Side-chain substitutions in a nanobody against a trypsin-like serine protease

The target is a trypsin-like serine protease from Coriobacteriia, possibly a single domain of it.

Target sequence: MYEPSKHIATYHIAGFQHWDGALILDQLKPGTPLTLAIEPDNPYDPEAVALFFDSVKLGYIPASESSLPFLMSYFGHDVFELRVLQIDSQATPWKQVRVGLYIKDKR

Starting nanobody, numbered sequentially rather than by an antibody scheme: QLQLVESGGGLVQAGGSLRLSCTASGSALGLGWFRQGPGKEREFVAVIIVEGGTTYYVDSVKGRFTISRDNAKNTLYLQMNSLKSEDTAVYYCAAQRNPFIDFAYWGKGTRVTVSS

Computed backbone of the complex, before any changes:
């Protein structure tokens, strides 16, 4: 008997100001699911994990937190999901979206 | 290794204007102005993204402040118009060189005082 998705980490989307997330900020709500994609050729971080809402790139998992999600995705293990936890439109752009990393409930 | 030097602060009457400058010793992905008023936490004022030139402003300064860059001089500007007493603060130039890390490079600040 397994629990639903388990929350394991929280962070702000890194680099949010460099992408188009501000244009769709009003479409993000607590609970909104996000997808991830690895960028092994990223010139700033070889373990970069990009975050998306639909086709809109929002930024990245912070470099200090990206290794585990990167490695699992790199080896083909789809075990994580991301959800929006908090939106603060009054914060600095790189602190406007807080997200949660969860272990998927897969069977 | 990135150095940021602000200038242009001073005393000004409410309704007046000031232009702040910040020279940078190297390249950055994002540049910005932050401020810290008396007894308050530091807040973002304006940010410009070097690629594409997209700008962001805190709501309280929209329409009054303009952030800009001179690429040739590697200089960041903040044009501050219609100044109010609540704009009194130490203004900091800041830079981001890695999109995965918050703004990590900071100047020493330049003081702006708006008198009524």
């Amino acid at each position: 008997m397994y629990e639903p998705s388990k929350h394991i980490a929280t962070y702000h989307i890194a680099g949010f100001q460099h992408w188009d997330g501000a244009l769709i900020l009003d479409q993000l709500k607590p609970g909104t699911p996000l997808t991830l994609a690895i960028e092994p050729d990223n010139p700033y971080d070889p373990e970069a994990v990009a975050l998306f809402f639909d086709s809109v790139k929002l930024g990245y998992i912070p470099a200090s937190e990206s290794s585990l999600p990167f490695l699992m995705s790199y080896f083909g293990h789809d075990v994580f999901e991301l959800r929006v936890l908090q939106i603060d439109s009054q914060a600095t752009p790189w602190k406007q979206v807080r997200v949660g990393l969860y272990i998927k409930d897969k069977r | 290794q990135l150095q940021l030097v602000e200038s242009g602060g001073g005393l000004v009457q409410a309704g007046g204007s000031l232009r702040l400058s910040c020279t940078a010793s190297g390249s950055a992905l994002g540049l910005g102005w932050f401020r810290q008023g008396p007894g308050k936490e530091r807040e973002f004022v304006a940010v410009i993204i070097v690629e594409g030139g997209t700008t962001y402003y805190v709501d309280s300064v929209k329409g009054r402040f303009t952030i800009s860059r001179d690429n040739a001089k590697n200089t960041l500007y903040l044009q501050m118009n219609s100044l109010k007493s609540e704009d009194t603060a130490v203004y900091y130039c800041a830079a981001q060189r890695n999109p995965f890390i918050d703004f990590a490079y900071w100047g020493k600040g330049t003081r702006v005082t708006v008198s009524s």

Every structure and outcome here is a computed prediction, and none comes from an experiment.

1. Our first baseline is the starting nanobody, which has no reliable placement on the target. In its CDR3 loop we change Asn98 to Thr and Pro99 to Leu. The pair is predicted to destabilize the complex. The mutant cannot be placed reliably either, so contacts offer no explanation.

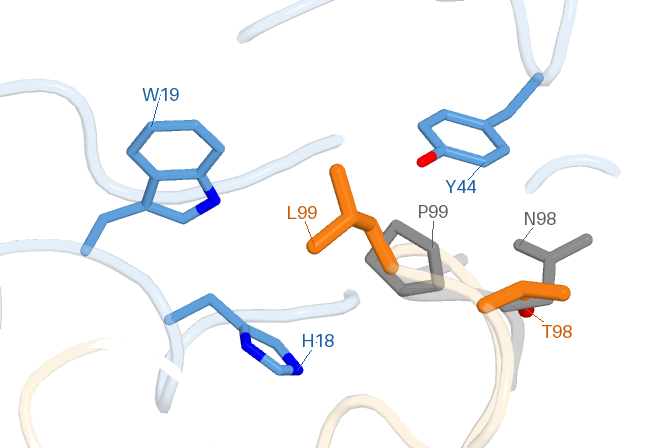
Asn98 to Thr and Pro99 to Leu, with old side chains in gray, new ones in orange, and target His18, Trp19 and Tyr44 in blue. Each close-up shows one of several predicted models, with close polar atoms joined by dashes; the text counts only contacts that most of the models share.

2. Next come Gly30 to Tyr in CDR1 and Val47 to Lys just before CDR2, again with no dependable starting contacts. The prediction is a less stable complex. The binder's position remains uncertain, and so does the cause.

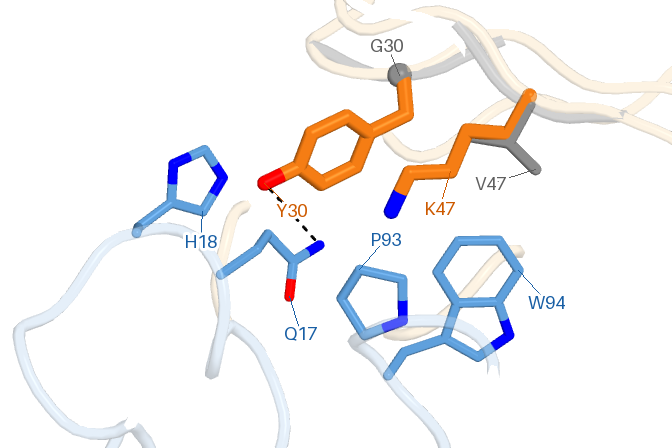
Gly30 to Tyr and Val47 to Lys, with the old binder overlaid on the new pose, near target Gln17, His18, Pro93 and Trp94.

3. Still working from the unplaced start, we change Gly52 to Arg in CDR2 and Ala104 to Asp in CDR3. This is predicted to stabilize the complex greatly, and both substitutions enter the baseline. The nanobody now has a defined position, with Arg52 lying against target Trp19 and forming a salt bridge to target Asp20. Binder Asp104 makes no consistent contact, so the arginine's charge pairing is the likelier cause, though neither change is tested alone.

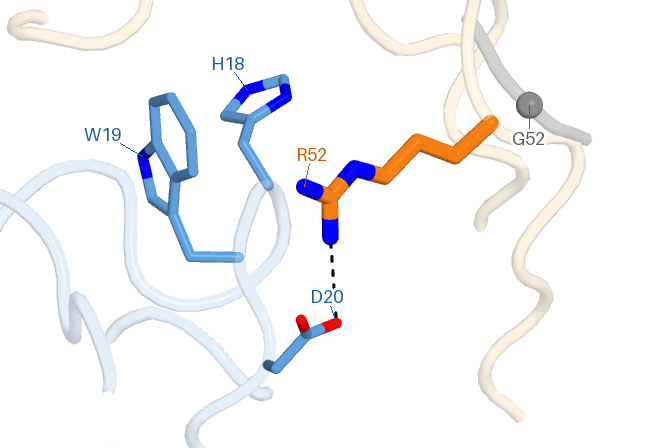
Gly52 to Arg beside target His18, Trp19 and Asp20.

4. This mutant takes Gly30 to Ser and Pro99 to Phe. The glycine grazes target His18, while the proline rests on target Tyr44 and shares a backbone hydrogen bond with target Gly15. Together the substitutions are predicted to destabilize the complex. Ser30 gains a hydrogen bond to His18, and Phe99 reaches target His18, Trp19, Tyr44 and Tyr60. However, binder Tyr56 loses its hydrogen bond to target Gln17 and binder Asn98 leaves Tyr44, suggesting that the added bulk disturbs the fit elsewhere.

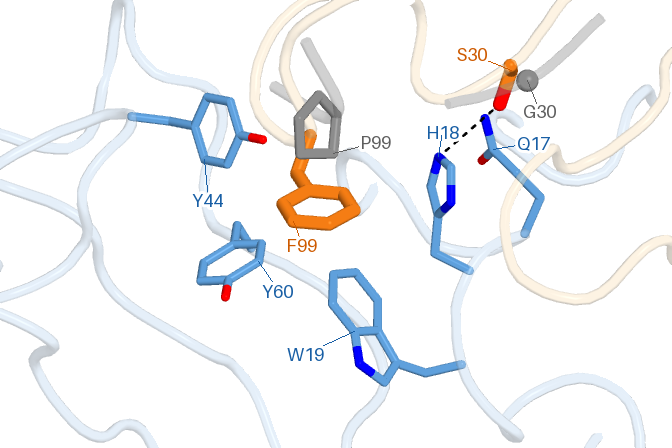
Gly30 to Ser and Pro99 to Phe among target Gln17, His18, Trp19, Tyr44 and Tyr60.

5. Binder Val47 touches target Trp94, and Arg52 engages target Trp19 and Asp20. Changing Val47 to Leu and Arg52 to Gly lowers the predicted stability. Leu47 meets target Gln17 instead of Trp94, and Gly52 keeps no lasting contact. The missing salt bridge is a plausible cost, although the leucine may contribute.

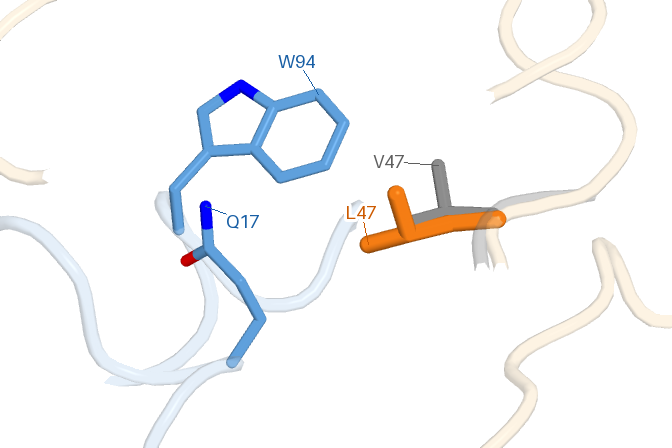
Val47 to Leu with target Gln17 and Trp94.

6. In CDR3 we change Gln96 to Thr and Asn98 to Met. The glutamine hydrogen bonds to the target's helical Gln17 and His18, and the asparagine leans on target Tyr44. A large destabilization is predicted, and the nanobody no longer settles in a clear position. Threonine is probably too short to keep those bonds, but its effect cannot be separated from the methionine's.

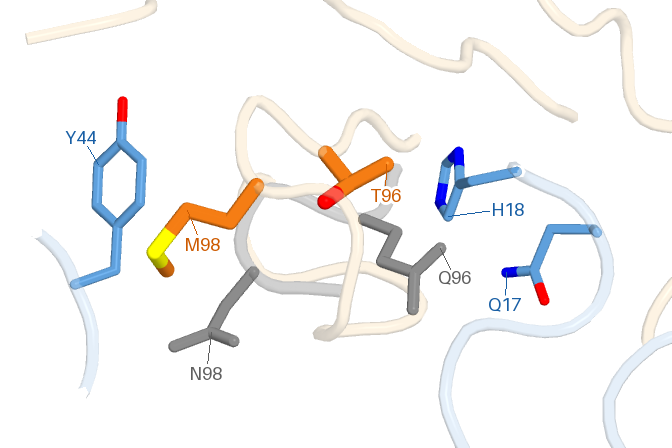
Gln96 to Thr and Asn98 to Met near target Gln17, His18 and Tyr44.

7. Now we take Arg97 to Ala and Phe103 to Ile, where the arginine brushes target Tyr44 and the phenylalanine sits against target Trp94. The complex is predicted to be destabilized. Both new residues keep those partners, but binder Asn98 slips off Tyr44 while binder Asp102 closes on Trp94. An aliphatic side chain may match the flat tryptophan less well, or Arg97 may help shape the binder's loop.

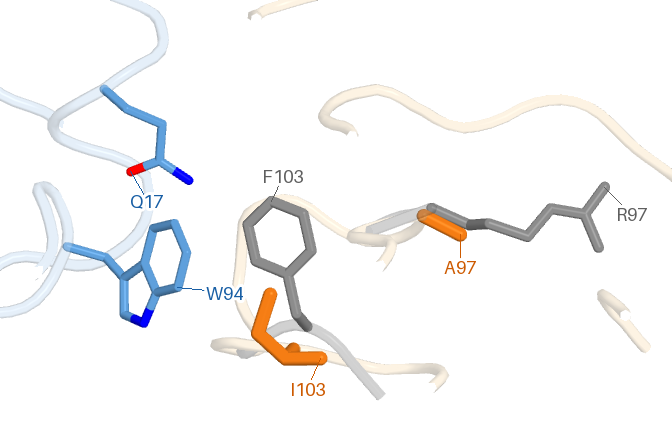
Arg97 to Ala and Phe103 to Ile, with target Gln17 and Trp94.

8. Here the substitutions are Arg97 to Lys, at the edge of target Tyr44, and Phe100 to Ile. That phenylalanine lies among target Asn42, Tyr44, Asp45, Ala48, Tyr60 and Ala63, mostly loop residues. Predicted stability falls. Lys97 grazes Tyr44 as the arginine does, but Ile100 reaches only Tyr60 and Ala63, so the shorter, branched side chain probably underfills this pocket.

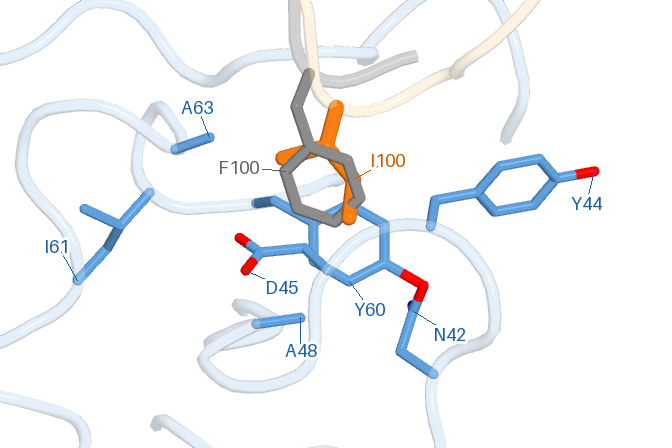
Phe100 to Ile amid target Asn42, Tyr44, Asp45, Ala48, Tyr60 and Ala63.

9. We change Arg52 to Val, at the salt bridge with target Asp20, and Pro99 to Ser, beside target Gly15 and Tyr44. These are predicted to destabilize the complex severely. No trustworthy arrangement remains to inspect. Valine cannot pair with a carboxylate, and serine offers less rigidity and nonpolar surface than proline, so both could contribute.

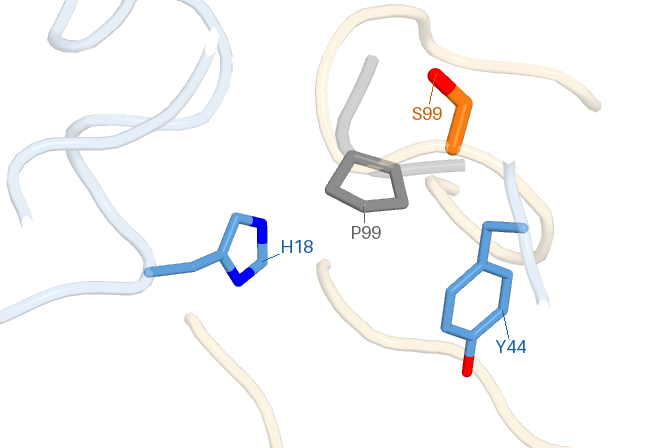
Pro99 to Ser near target His18 and Tyr44.

10. Val47 to Met and Asp102 to Trp both alter neighbors of target Trp94, which the valine contacts and the aspartate only skims. The computed result is a much less stable complex, with no well-defined binding geometry. Enlarging both side chains may crowd the space around that tryptophan.

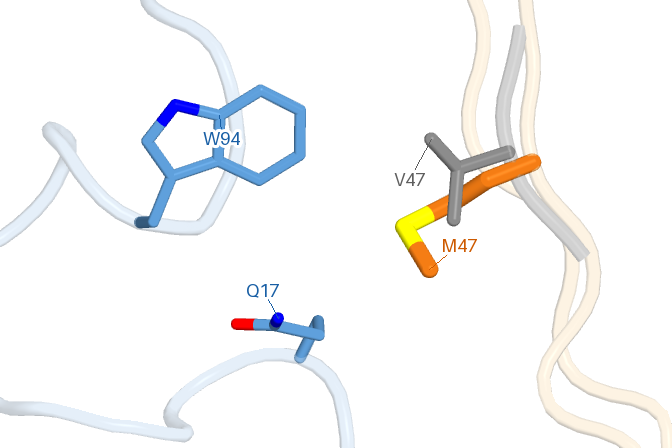
Val47 to Met with target Gln17 and Trp94.

11. Staying at target Trp94, we change the lightly touching Asp102 to Tyr and the more closely packed Phe103 to Trp. This combination is predicted to destabilize the complex. Both new rings lie against Trp94, and binder Phe44 joins them. The contacts do not explain the loss, but they show that more aromatic packing need not make a better design.

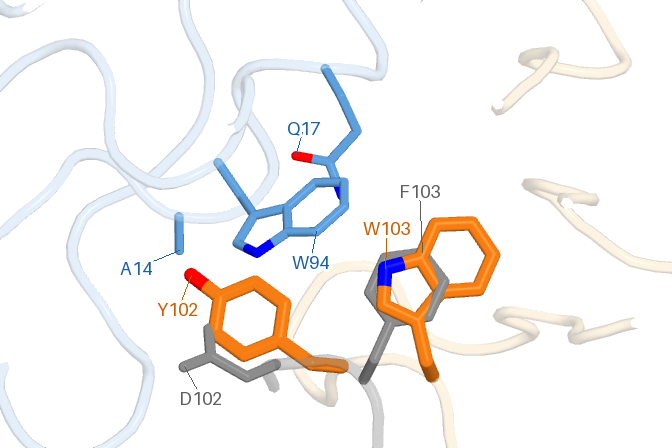
Asp102 to Tyr and Phe103 to Trp near target Ala14, Gln17 and Trp94.

12. This mutant combines Arg52 to Gln with Tyr56 to Phe, just past the CDR2 loop. The arginine pairs with target Asp20, while the tyrosine touches target Gln17 and Pro93 and hydrogen bonds to the Gln17 backbone. Predicted stability drops sharply, and the binder's placement becomes unreliable. Removing both a charge and a hydroxyl plausibly costs the polar links that orient this side of the nanobody.

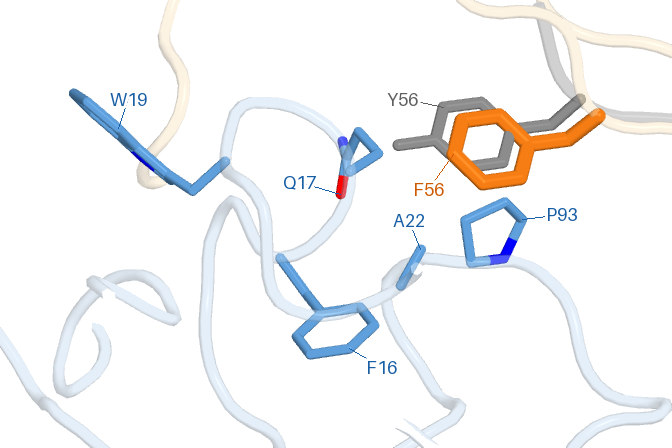
Tyr56 to Phe among target Phe16, Gln17, Trp19, Ala22 and Pro93.

13. We next change Tyr56 to Trp and Gln96 to His in the binder. Both old residues hydrogen bond to target Gln17, and the glutamine also bonds to target His18. Predicted stability is essentially unchanged, so the baseline stays. Trp56 keeps the backbone bond and packing while adding target Phe16 and Ala22, and His96 keeps both polar partners. Preserving the hydrogen bonds may be what makes this pair tolerable.

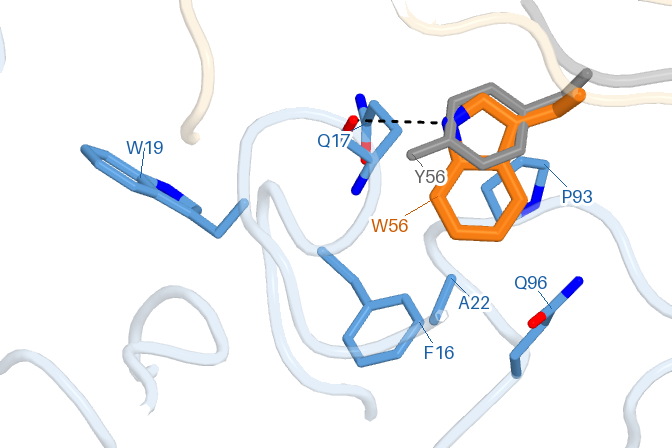
Tyr56 to Trp among target Phe16, Gln17, Trp19, Ala22 and Pro93.

14. A single substitution, Phe103 to Arg, replaces a ring that rests on target Trp94. It is predicted to destabilize the complex greatly, leaving no dependable bound structure. Here the effect belongs to one position, and the likely reason is that a flexible, charged side chain is poorly suited to this hydrophobic contact.

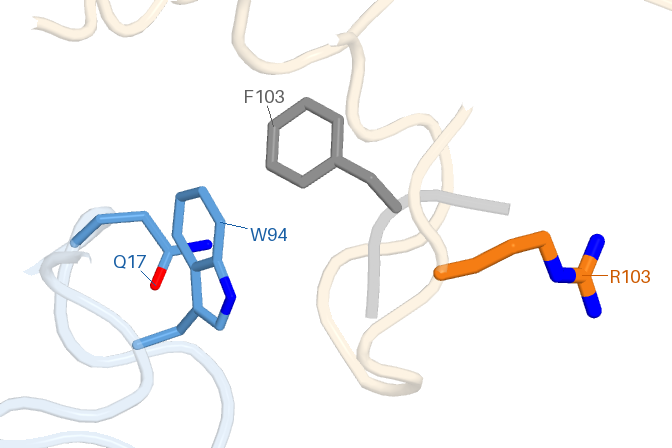
Phe103 to Arg with target Gln17 and Trp94.

15. Tyr56 to Leu, also alone, alters the binder's contact with target Gln17 and Pro93. The modelled complex is destabilized. Leu56 still touches Pro93 but loses both the packing and the hydrogen bond with Gln17. Since tyrosine and tryptophan each supply these, the position appears to prefer an aromatic side chain bearing a hydrogen bond donor.

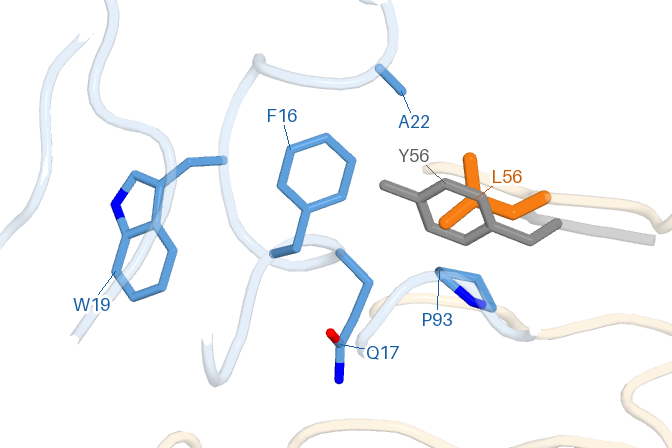
Tyr56 to Leu among target Phe16, Gln17, Trp19, Ala22 and Pro93.

16. Back in CDR3, we change Asn98 to Trp and Asp102 to Val. The asparagine lies against target Tyr44, and the aspartate just reaches target Trp94. The prediction is strong destabilization, without a clear docking position. Tryptophan may be too bulky here, although Asn98 is never changed alone.

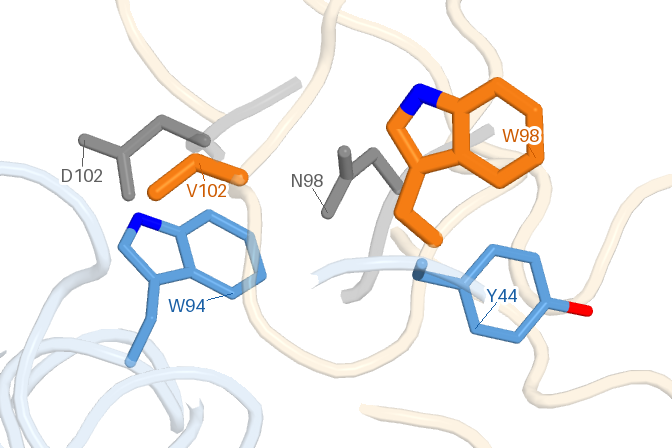
Asn98 to Trp and Asp102 to Val with target Tyr44 and Trp94.

17. Now we change Phe100 to Met, in the pocket lined by target Asn42, Tyr44, Asp45, Ala48, Tyr60 and Ala63. This is predicted to stabilize the complex, and the mutant becomes the baseline. Met100 keeps all those partners except Asn42 and adds a backbone-to-backbone hydrogen bond with Ala63. Longer and more flexible than isoleucine, methionine may fill the pocket while letting the main chain approach. Binder Phe44 also meets target Trp94, but it does so in several less favorable mutants too.

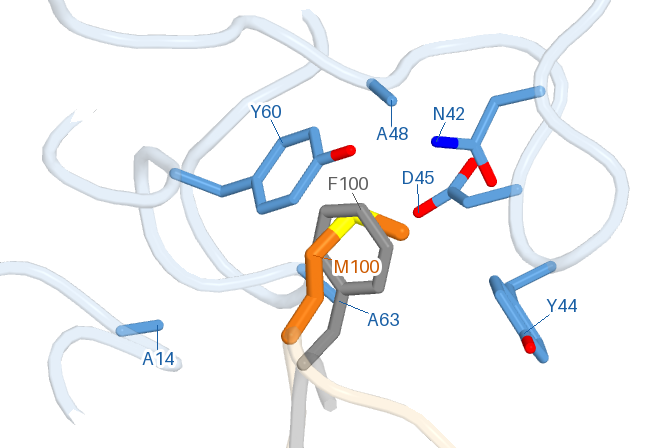
Phe100 to Met amid target Asn42, Tyr44, Asp45, Ala48, Tyr60 and Ala63.

18. From there we take Pro99 to Ile and Met100 to Phe. The proline touches target Tyr44 and Tyr60 and bonds through its backbone to target Gly15, while the methionine occupies the pocket just described. Further stabilization is predicted, and both substitutions are carried forward. Ile99 lies against target His18, Trp19 and Tyr60, and Phe100 stays in the pocket, though the backbone bonds to Gly15 and Ala63 are gone. This mutant differs from mutant 3 only by Ile99, so the gain over that design belongs to the isoleucine. It probably covers the target's aromatic patch without the bulk of phenylalanine.

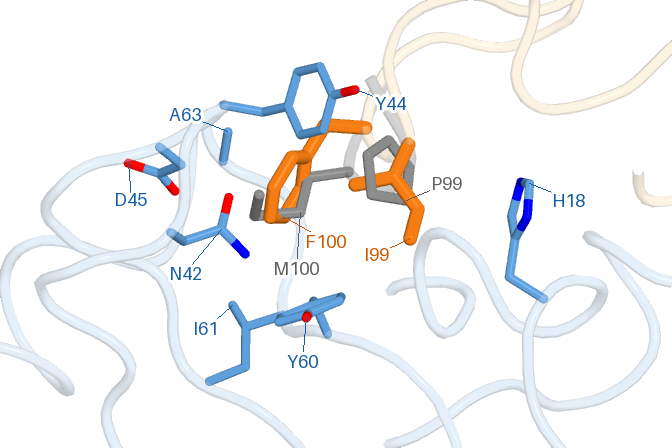
Pro99 to Ile and Met100 to Phe near target His18, Tyr44, Asp45, Tyr60 and Ala63.

19. In CDR2 we change Ile49 to Leu, where the isoleucine sits against target Gln17 and His18. This exchange of isomers is predicted to destabilize the complex greatly. Leu49 touches the same residues, and binder Arg52 even gains a hydrogen bond to the His18 backbone. The contacts do not account for the loss, though side-chain branching may matter to the fit.

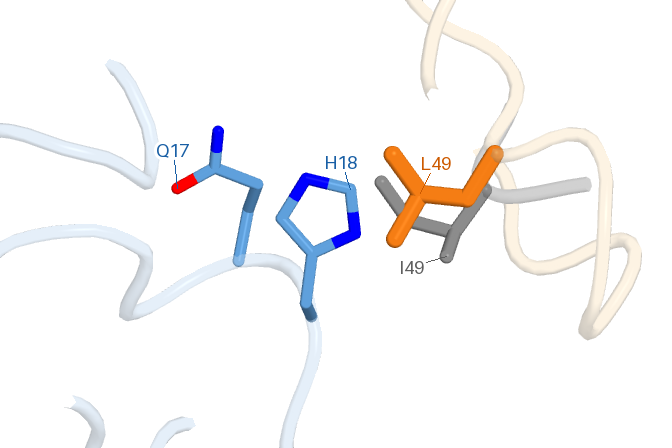
Ile49 to Leu against target Gln17 and His18.

The highest-ranked design of the series is mutant 18, which carries Gly52 to Arg, Pro99 to Ile and Ala104 to Asp. It is predicted to form a far more stable complex than the start, with moderate confidence in the modelled interface.

Final sequence: QLQLVESGGGLVQAGGSLRLSCTASGSALGLGWFRQGPGKEREFVAVIIVERGTTYYVDSVKGRFTISRDNAKNTLYLQMNSLKSEDTAVYYCAAQRNIFIDFDYWGKGTRVTVSS

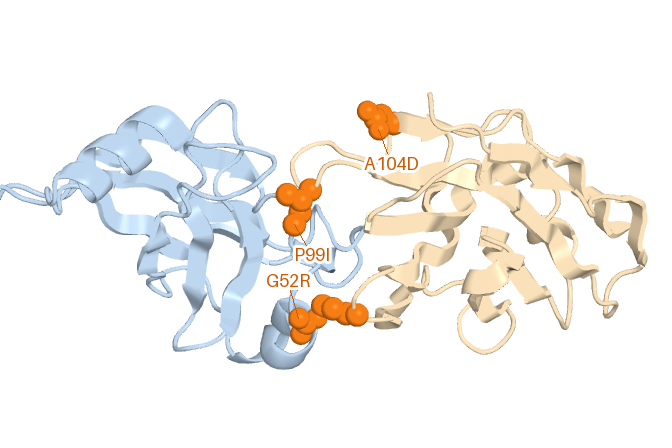
The whole final complex, with the target in pale blue, the binder in pale orange, and side chains that differ from the start as orange spheres.

So what does this target want from a binder? Around target Gln17, His18 and Asp20, the predictions favor specific polar partners. These are an arginine at binder position 52 for the salt bridge, an aromatic hydrogen bond donor at 56, and glutamine or histidine at 96, with isoleucine at 49 packed alongside.

Against target His18, Trp19 and Tyr60, they favor isoleucine at binder position 99. The neighboring pocket suits phenylalanine or methionine at 100. Methionine ranks higher beside Pro99 and is untested beside Ile99. Binder Leu29 and Asn98 flank target Tyr44, binder Phe34, Val47 and Phe103 give target Trp94 a hydrophobic surface, and binder Phe44 covers target Thr92 and Pro93.

The predictions most directly disfavor arginine at binder position 103 and leucine at 49 or 56. Paired substitutions also argue, less conclusively, against removing the charge at 52, shortening the side chains at 96 or 100, and adding bulk at 98 or around target Trp94.